Residue-by-residue edits to a nanobody against a GIY-YIG nuclease family protein from Sutterella

A single aspartate gives this site its character: it sits on a target helix whose other contact residues are leucines, so a binder must satisfy a negative charge and a greasy surface side by side. The target is a GIY-YIG nuclease family protein from Sutterella, and the sequence used here may be one domain of it. The binder is a nanobody.

Target sequence: MKLGSLTFKDNYGKTYPFGVYSKNTRFKAVVAIYAFLTTDNHVLYIGQTTDLSTRFNDHHKWNEASRLGFEKIAVCTQVTLLMLDVVERRLIEHYRPRCNELLRP

Starting nanobody sequence: QVQLQESGGGLVQAGGSLRLSCAASRSTLRLVSMNWYRQPPGMQRELVATIIPTGLTDYADSVKGRFTISRDRARNTVYLQMNSLKPEDTGVYYCNARYARPSDGREFDYWGQGTQVTVSS

Predicted structure:
């Protein structure tokens, strides 16, 4: 169920449109950047996927984020395959989500 | 662990063509994407082309219309066909494959050793 919209931003002046959905929403198979949010829109985790419809099946940060108050999923579909890594990194850099403590080398 | 082996690099005149290959070892992990990066002399590594299992592709603007990424699923091999090569395409080309562990979706990146492409004027 769509709950609303948010605008995310990075440290380089670019903004990104996100749709906000309830935690149990079933998504289509799309390329996306996503975020785990608390009810008051605090960003707990930021990730990317090439297939959003299956991404949350057994997600490695689901339980951790849930213990911290994760109740909503934000999704940006206005990204291309080439943009995924850069956008994910820039948003993690800006929001410093607690569940993204260690970045891959 | 996935092992990646690039081949096909070399010296070519401007306007020429090269085809890079990258063979991946078999794995129980789920393939997320296969990618070509390049590192020009003295510069950072940059993503050039990507392909996902559905066949969807994407390219850096600097190579669109000249480079084509493709995949042979039977051979676990990805290719980069590079046409109309320019001196600015010179660099070390790296194959990258991203996989996910089926049990929890954690992703892992694997890299080849790189293959040199030199385009002379």
């Amino acid at each position: 169920m769509k709950l609303g919209s948010l605008t995310f931003k990075d440290n380089y002046g670019k903004t990104y449109p996100f749709g906000v959905y309830s935690k149990n929403t079933r998504f289509k198979a799309v390329v996306a950047i996503y975020a785990f949010l608390t009810t008051d829109n605090h960003v707990l985790y930021i990730g990317q996927t090439t297939d959003l419809s299956t991404r949350f099946n057994d997600h490695h940060k689901w339980n951790e984020a849930s213990r911290l108050g994760f109740e909503k999923i934000a999704v940006c579909t206005q990204v291309t395959l080439l943009m995924l890594d850069v956008v994910e990194r820039r948003l993690i850099e800006h929001y410093r989500p607690r569940c993204n403590e260690l970045l891959r080398p | 662990q996935v092992q990646l082996q690039e081949s096909g690099g070399g010296l070519v005149q401007a306007g020429g063509s090269l085809r890079l290959s990258c063979a991946a070892s078999r794995s129980t992990l789920r393939l997320v994407s296969m990618n070509w990066y390049r590192q020009p002399p003295g510069m950072q590594r940059e993503l050039v082309a990507t392909i996902i299992p559905t066949g969807l592709t994407d390219y850096a603007d600097s190579v669109k219309g000249r480079f084509t990424i493709s995949r042979d699923r039977a051979r676990n091999t990805v290719y980069l066909q590079m046409n109309s090569l320019k001196p600015e395409d010179t660099g070390v080309y790296y194959c990258n494959a991203r996989y996910a562990r089926p049990s929890d979706g954690r992703e892992f990146d694997y890299w080849g050793q790189g293959t040199q492409v030199t385009v002379s004027s």

Residues are numbered sequentially along each chain, not by an antibody scheme. The structures are computed models, and every change in binding is likewise a prediction, not a measurement.

The aspartate is the target's Asp85. In the starting model, the binder's Arg98, in CDR3, forms a salt bridge with it and hydrogen-bonds to the target's Gln48, while the binder's framework Tyr37 also hydrogen-bonds to Asp85. The target's leucines, Leu81 and Leu82, meet Leu47 of the framework and Thr50, Ile52, Leu56 and Asp58 of CDR2. Asp58 also hydrogen-bonds to the target's Thr80 and to the backbone of Leu82. Further along CDR3, Asp104 and Arg106 rest against the target's His60, and Asp104 shares a backbone-to-backbone hydrogen bond with it. Each mutant below is built on the current lead, which at first is this starting design.

The first mutant carries R98T, at the CDR3 arginine that faces Asp85. Scoring R98T suggests far poorer binding to the target, so the current lead stands. Arginine's salt bridge and its bond to Gln48 have no reliable replacement, because the model finds no dependable placement for the mutant. Threonine is short and uncharged, which probably leaves Asp85 without a partner.

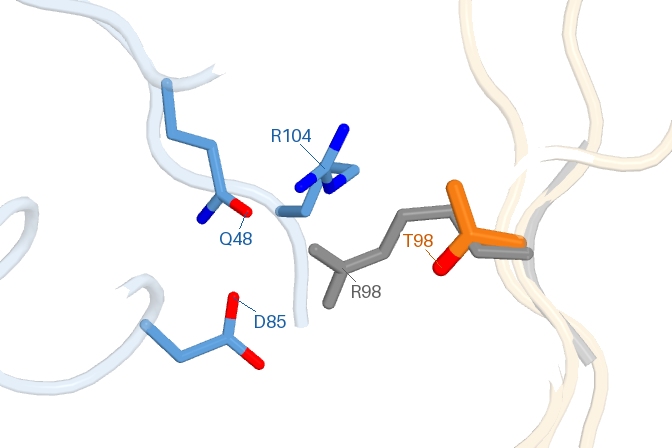
Close-up of R98T laid onto the earlier design's pose, with the old side chain in gray, the new one in orange and the target's Gln48, Asp85 and Arg104 in blue. In every panel, a dashed line is a polar contact in that particular model; the text counts only contacts that most of the models share.

The next mutant combines R98K with S103Y, also in CDR3, where the serine only grazes the target's Asp58. Under this pair, the predicted affinity moves sharply downward, and neither edit is kept. No trustworthy pose emerges. Lysine keeps the positive charge, so charge alone may not be enough at position 98, but the added tyrosine could equally be at fault.

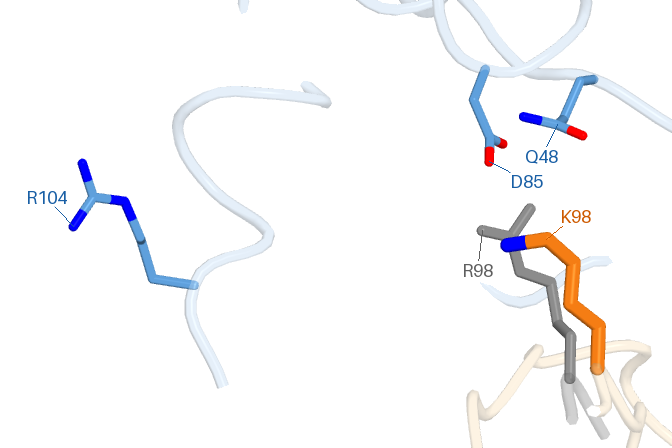
Close-up of R98K, with the target's Gln48, Asp85 and Arg104.

G105A adds one methyl group in CDR3, where the glycine lies loosely against the target's Arg55 and Asp58. The predicted effect of G105A on binding is neutral, and the current lead is retained. Alanine makes the same loose contacts. Elsewhere, the binder's Tyr37 loses its hydrogen bond to Asp85 without a visible penalty, which hints that this bond contributes little.

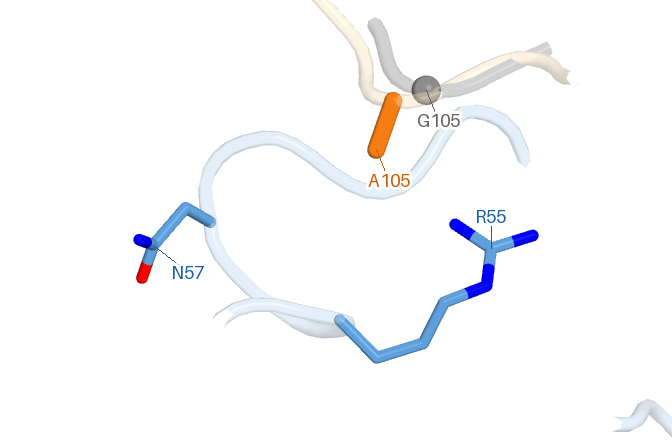
Close-up of G105A, with the target's Arg55 and Asn57.

T50Y puts a large aromatic ring in CDR2, where the binder's threonine sits against the target's Leu81. As for T50Y, the binder ends up binding much worse by prediction, and the edit is dropped. The threonine's contact gives way to a model with no dependable arrangement. Size is the likely problem: tyrosine is far bulkier than the residue that fits here.

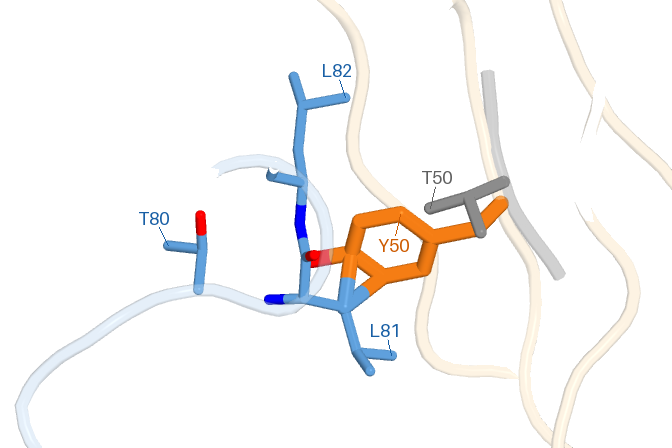
Close-up of T50Y, with the target's Thr80, Leu81 and Leu82.

D58Y replaces the CDR2 aspartate that bonds to Thr80 and to the backbone of Leu82 while lying against Leu81 and Leu82. D58Y is predicted to be far weaker than the current lead, which stays in place. None of those contacts can be traced in the mutant, whose pose is unreliable. Tyrosine is larger and lacks the negative charge, so it is probably a poor stand-in for a compact acid.

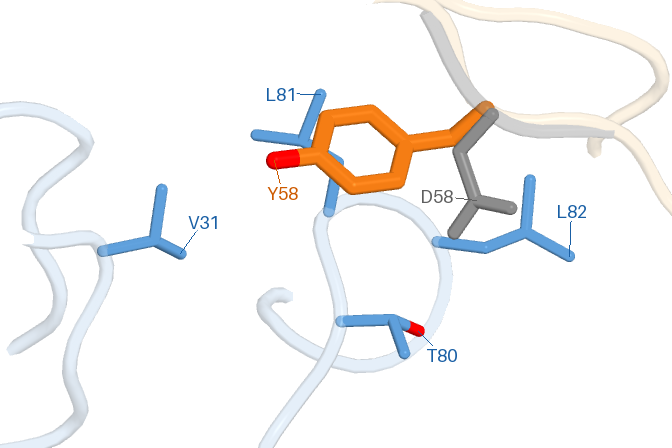
Close-up of D58Y laid onto the earlier design's pose, with the target's Val31, Thr80, Leu81 and Leu82.

R98L returns to the arginine opposite Asp85, this time with a hydrophobic side chain. Scoring R98L suggests far poorer binding to the target, and arginine remains. The salt bridge and the bond to Gln48 again have no dependable successor. Leucine offers bulk but no charge or polar group, which likely suits the neighboring leucines better than it suits Asp85.

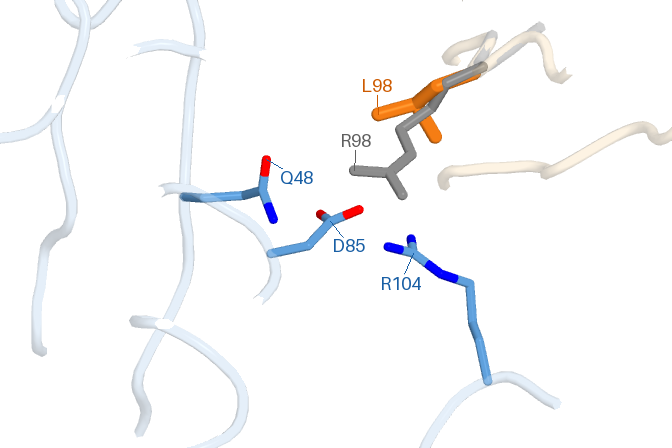
Close-up of R98L laid onto the earlier design's pose, with the target's Gln48, Asp85 and Arg104.

P53S changes a CDR2 residue that has no lasting contact with the target. Under P53S, the predicted affinity moves sharply downward, and proline is kept. The mutant has no reliable pose. Because the proline touches nothing on the target consistently, the contacts do not explain the size of this drop.

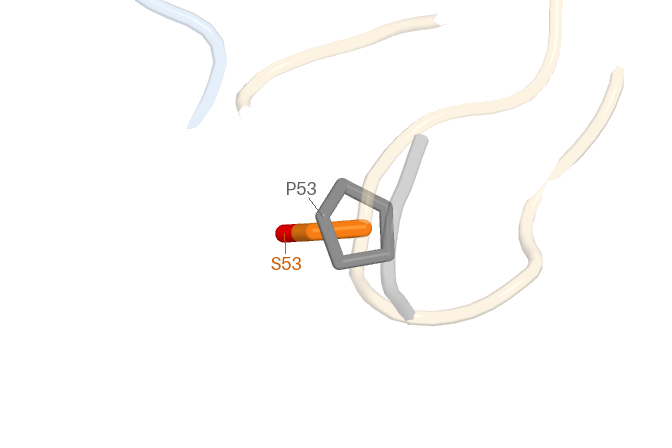
Close-up of P53S, with no target residue close enough to be drawn.

The following mutant pairs V32F, in CDR1, with S103K, in CDR3. The valine lies lightly against the target's Thr50, and the serine grazes the target's Asp58. The predicted effect of the pair is strongly detrimental, and neither edit goes forward. The model gives no dependable placement for either new side chain. Phenylalanine may be too large beside Thr50, but the two edits cannot be separated here.

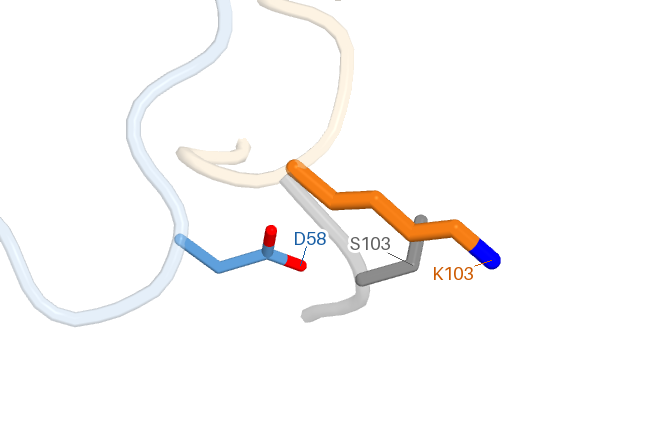
Close-up of S103K, with the target's Asp58.

E107I swaps a charged CDR3 residue for a hydrophobic one at a position without a steady target contact. As for E107I, the binder ends up binding much worse by prediction, and glutamate stays. The mutant's pose cannot be trusted, and the earlier contacts offer no explanation for the loss.

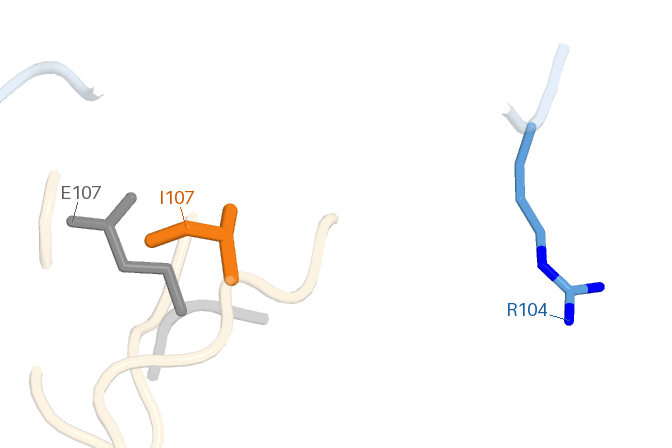
Close-up of E107I, with the target's Arg104.

R98Y places an aromatic residue at the arginine position. R98Y is predicted to be equivalent to the current lead, which is nevertheless retained. The tie does not mean tyrosine fills arginine's role. The whole pose differs: Tyr98 now hydrogen-bonds to the backbone of the target's His94 and lies against the target's Arg96, while the links to Gln48 and Asp85 are gone. The aromatic ring and polar hydroxyl seem to suit another way of binding, not this one.

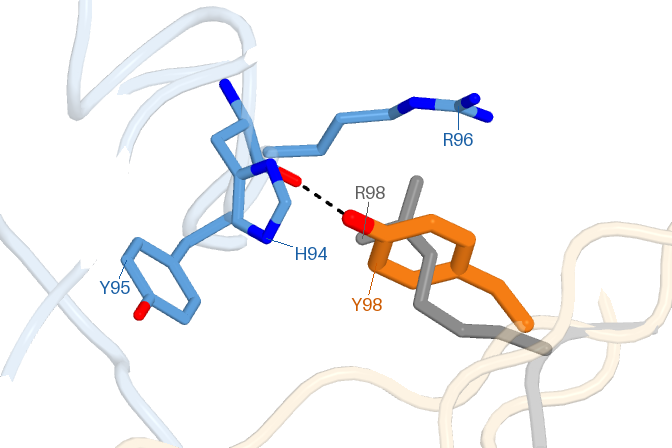
Close-up of R98Y, with the old binder laid onto the new pose and the target's His94, Tyr95 and Arg96.

T57N exchanges one polar CDR2 residue for another, slightly larger one, beside the target's Leu81. Scoring T57N suggests essentially unchanged binding to the target, and the edit is not carried forward. Asparagine grazes Leu81 much as threonine does. The neighboring Leu56 of the binder loses its own contact with Leu81, yet the prediction hardly registers it.

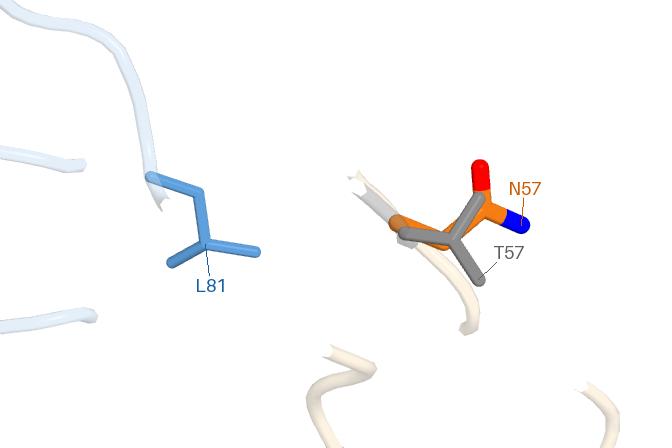
Close-up of T57N, with the target's Leu81.

The next mutant joins T54S and Y59F, both in CDR2. The binder's Thr54 has no lasting contact, while Tyr59 brushes the target's Leu82. Under the two edits together, the predicted affinity moves upward, and both enter the current lead. Ser54 still touches nothing steadily, and Phe59 brushes Leu82 as before. Tyr37 again loses its bond to Asp85. Removing a polar hydroxyl near a leucine may help, but the contacts do not settle which edit matters.

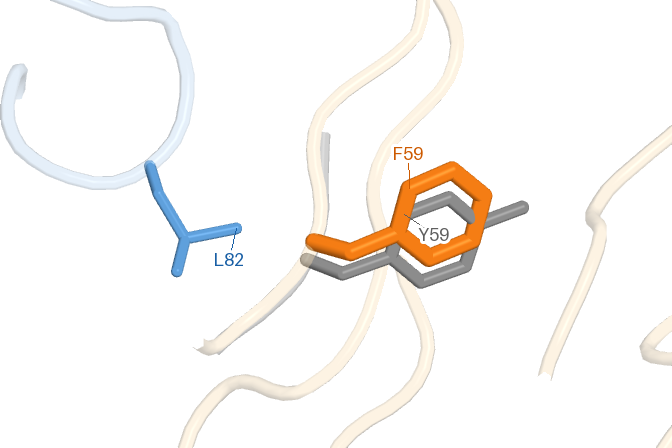
Close-up of Y59F, with the target's Leu82.

G105N revisits the CDR3 glycine, now with a polar side chain. The predicted effect of G105N on binding is favorable, and asparagine joins the lead. Where glycine made only loose contact with Arg55 and Asp58, the asparagine side chain hydrogen-bonds to the backbone of the target's Thr54 and Asn57, and the residue's own backbone bonds to Arg55. Alanine, which cannot form side-chain hydrogen bonds, brought no gain here, so polarity is the likely advantage.

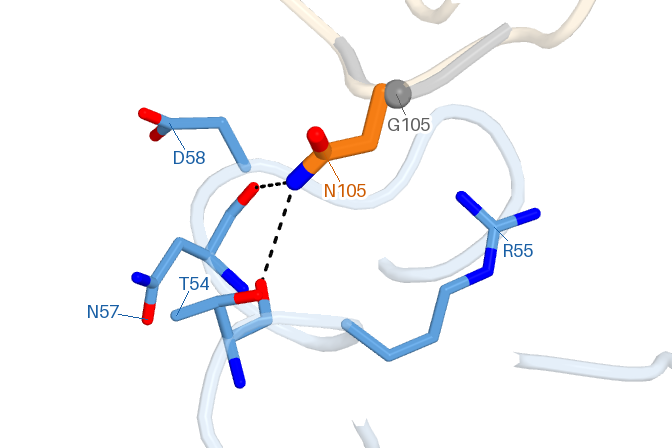
Close-up of G105N, with the target's Thr54, Arg55, Asn57 and Asp58.

V32I adds a single methyl group to the CDR1 valine, which sits against the target's Thr50. As for V32I, the binder ends up binding worse by prediction, and valine is kept. Isoleucine holds the same contact, so the contact list does not account for the decline. The extra bulk may be slightly unwelcome.

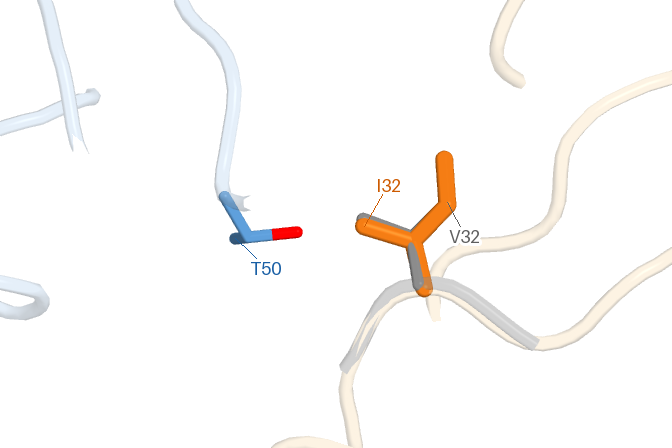
Close-up of V32I, with the target's Thr50.

R106S shortens a CDR3 arginine that lies against the target's His60. R106S is predicted to be weaker than the current lead, which stays unchanged. Serine still reaches His60, but it is much smaller and probably covers less of it.

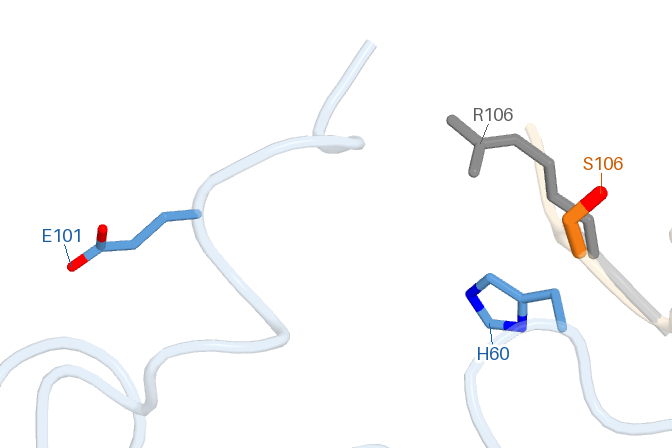
Close-up of R106S, with the target's His60 and Glu101.

The next mutant combines D58T, in CDR2, with R106D, in CDR3. Scoring this pair suggests far poorer binding to the target, and both original residues remain. Before the change, Asp58 bonds to Thr80 and to the backbone of Leu81 and Leu82, and Arg106 covers His60; afterward no reliable pose exists. One edit removes a negative charge and the other reverses a positive one, so the blame cannot be divided.

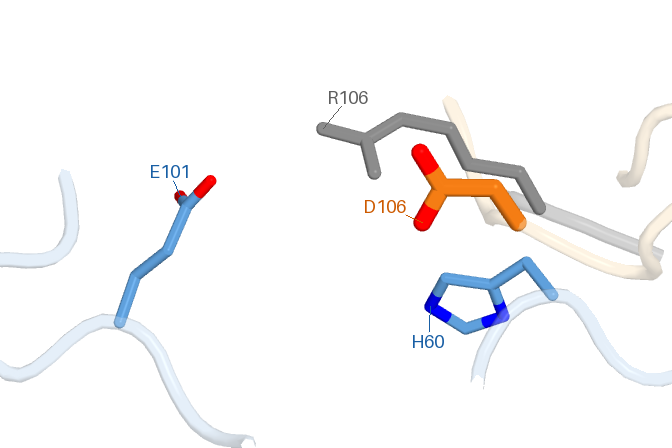
Close-up of R106D laid onto the earlier design's pose, with the target's His60 and Glu101.

D104Q replaces the CDR3 aspartate beside His60 with a longer, uncharged residue. Under D104Q, the predicted affinity moves downward, and aspartate stays. Glutamine keeps both the backbone-to-backbone bond and the contact with His60, but the binder's Asp58 loses its hydrogen bond to Thr80. Losing the negative charge next to a histidine may also count against the edit.

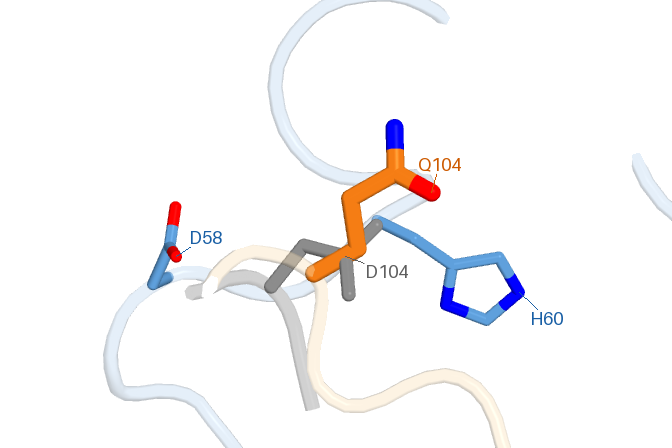
Close-up of D104Q, with the target's Asp58 and His60.

I52V trims a CDR2 side chain that rests on the target's Thr50 and Leu81. The predicted effect of I52V on binding is detrimental, and isoleucine is retained. Valine touches the same two residues, but the binder's Val32 loses its contact with Thr50. A smaller hydrophobic side chain probably fills this spot less well.

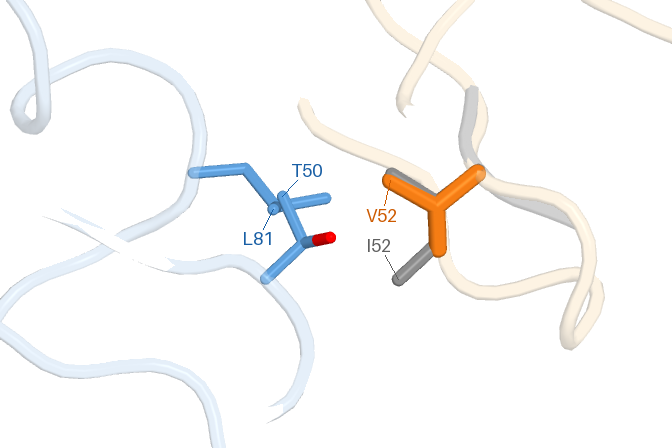
Close-up of I52V, with the target's Thr50 and Leu81.

S33M exchanges a small polar CDR1 residue, which has no steady contact, for a long hydrophobic one. As for S33M, the binder ends up binding better by prediction, and methionine enters the lead. Met33 now lies loosely near the target's Thr50, Leu81 and Leu84. Its greasy side chain plausibly suits the two leucines better than serine's hydroxyl does.

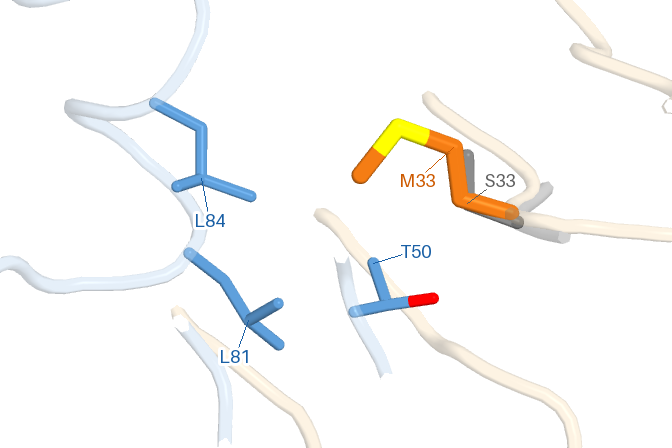
Close-up of S33M, with the target's Thr50, Leu81 and Leu84.

The best design overall is therefore the lead carrying S33M, T54S, Y59F and G105N. It is predicted to bind far better than the starting nanobody, with a confidently modelled interface.

Final nanobody sequence: QVQLQESGGGLVQAGGSLRLSCAASRSTLRLVMMNWYRQPPGMQRELVATIIPSGLTDFADSVKGRFTISRDRARNTVYLQMNSLKPEDTGVYYCNARYARPSDNREFDYWGQGTQVTVSS

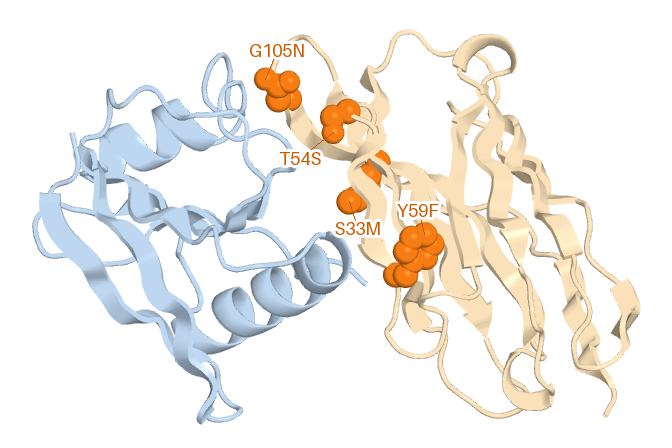
The whole final complex, with the target in pale blue, the binder in pale orange and the side chains that differ from the start shown as orange spheres.

For this target, the predictions favor a binder that pairs charge with charge at Asp85 and covers the nearby leucines with well-sized hydrophobic groups. Arginine at position 98 is the clearest polar anchor: threonine and leucine fare far worse, lysine does too but only alongside another edit, and tyrosine holds level only by adopting a different pose. Aspartate at 58 serves Thr80 and the leucine backbone. Tyrosine there is strongly disfavored, while the case against threonine is clouded by its companion edit.

Around Thr50 and Leu81, the predictions favor a small threonine at binder position 50, valine at 32, isoleucine at 52 and methionine at 33. Leu47 and Leu56 also cover the leucines in the final model, though neither is tested. Phenylalanine at 59 and serine at 54 arrive together, so their separate value is unknown.

Near His60, aspartate at 104 and arginine at 106 are favored over the replacements tried. Asparagine is the best residue tested at 105; its backbone bond to Arg55 persists in the final model, although its side-chain bonds no longer appear there.

What to avoid is a bulky aromatic ring at 50 or 58, the loss of arginine's charge at 98 in this pose, and casual changes to Pro53 or Glu107. Those two show no steady contact, yet replacing either is predicted to be costly, a reminder that a contact list does not capture everything a binder needs.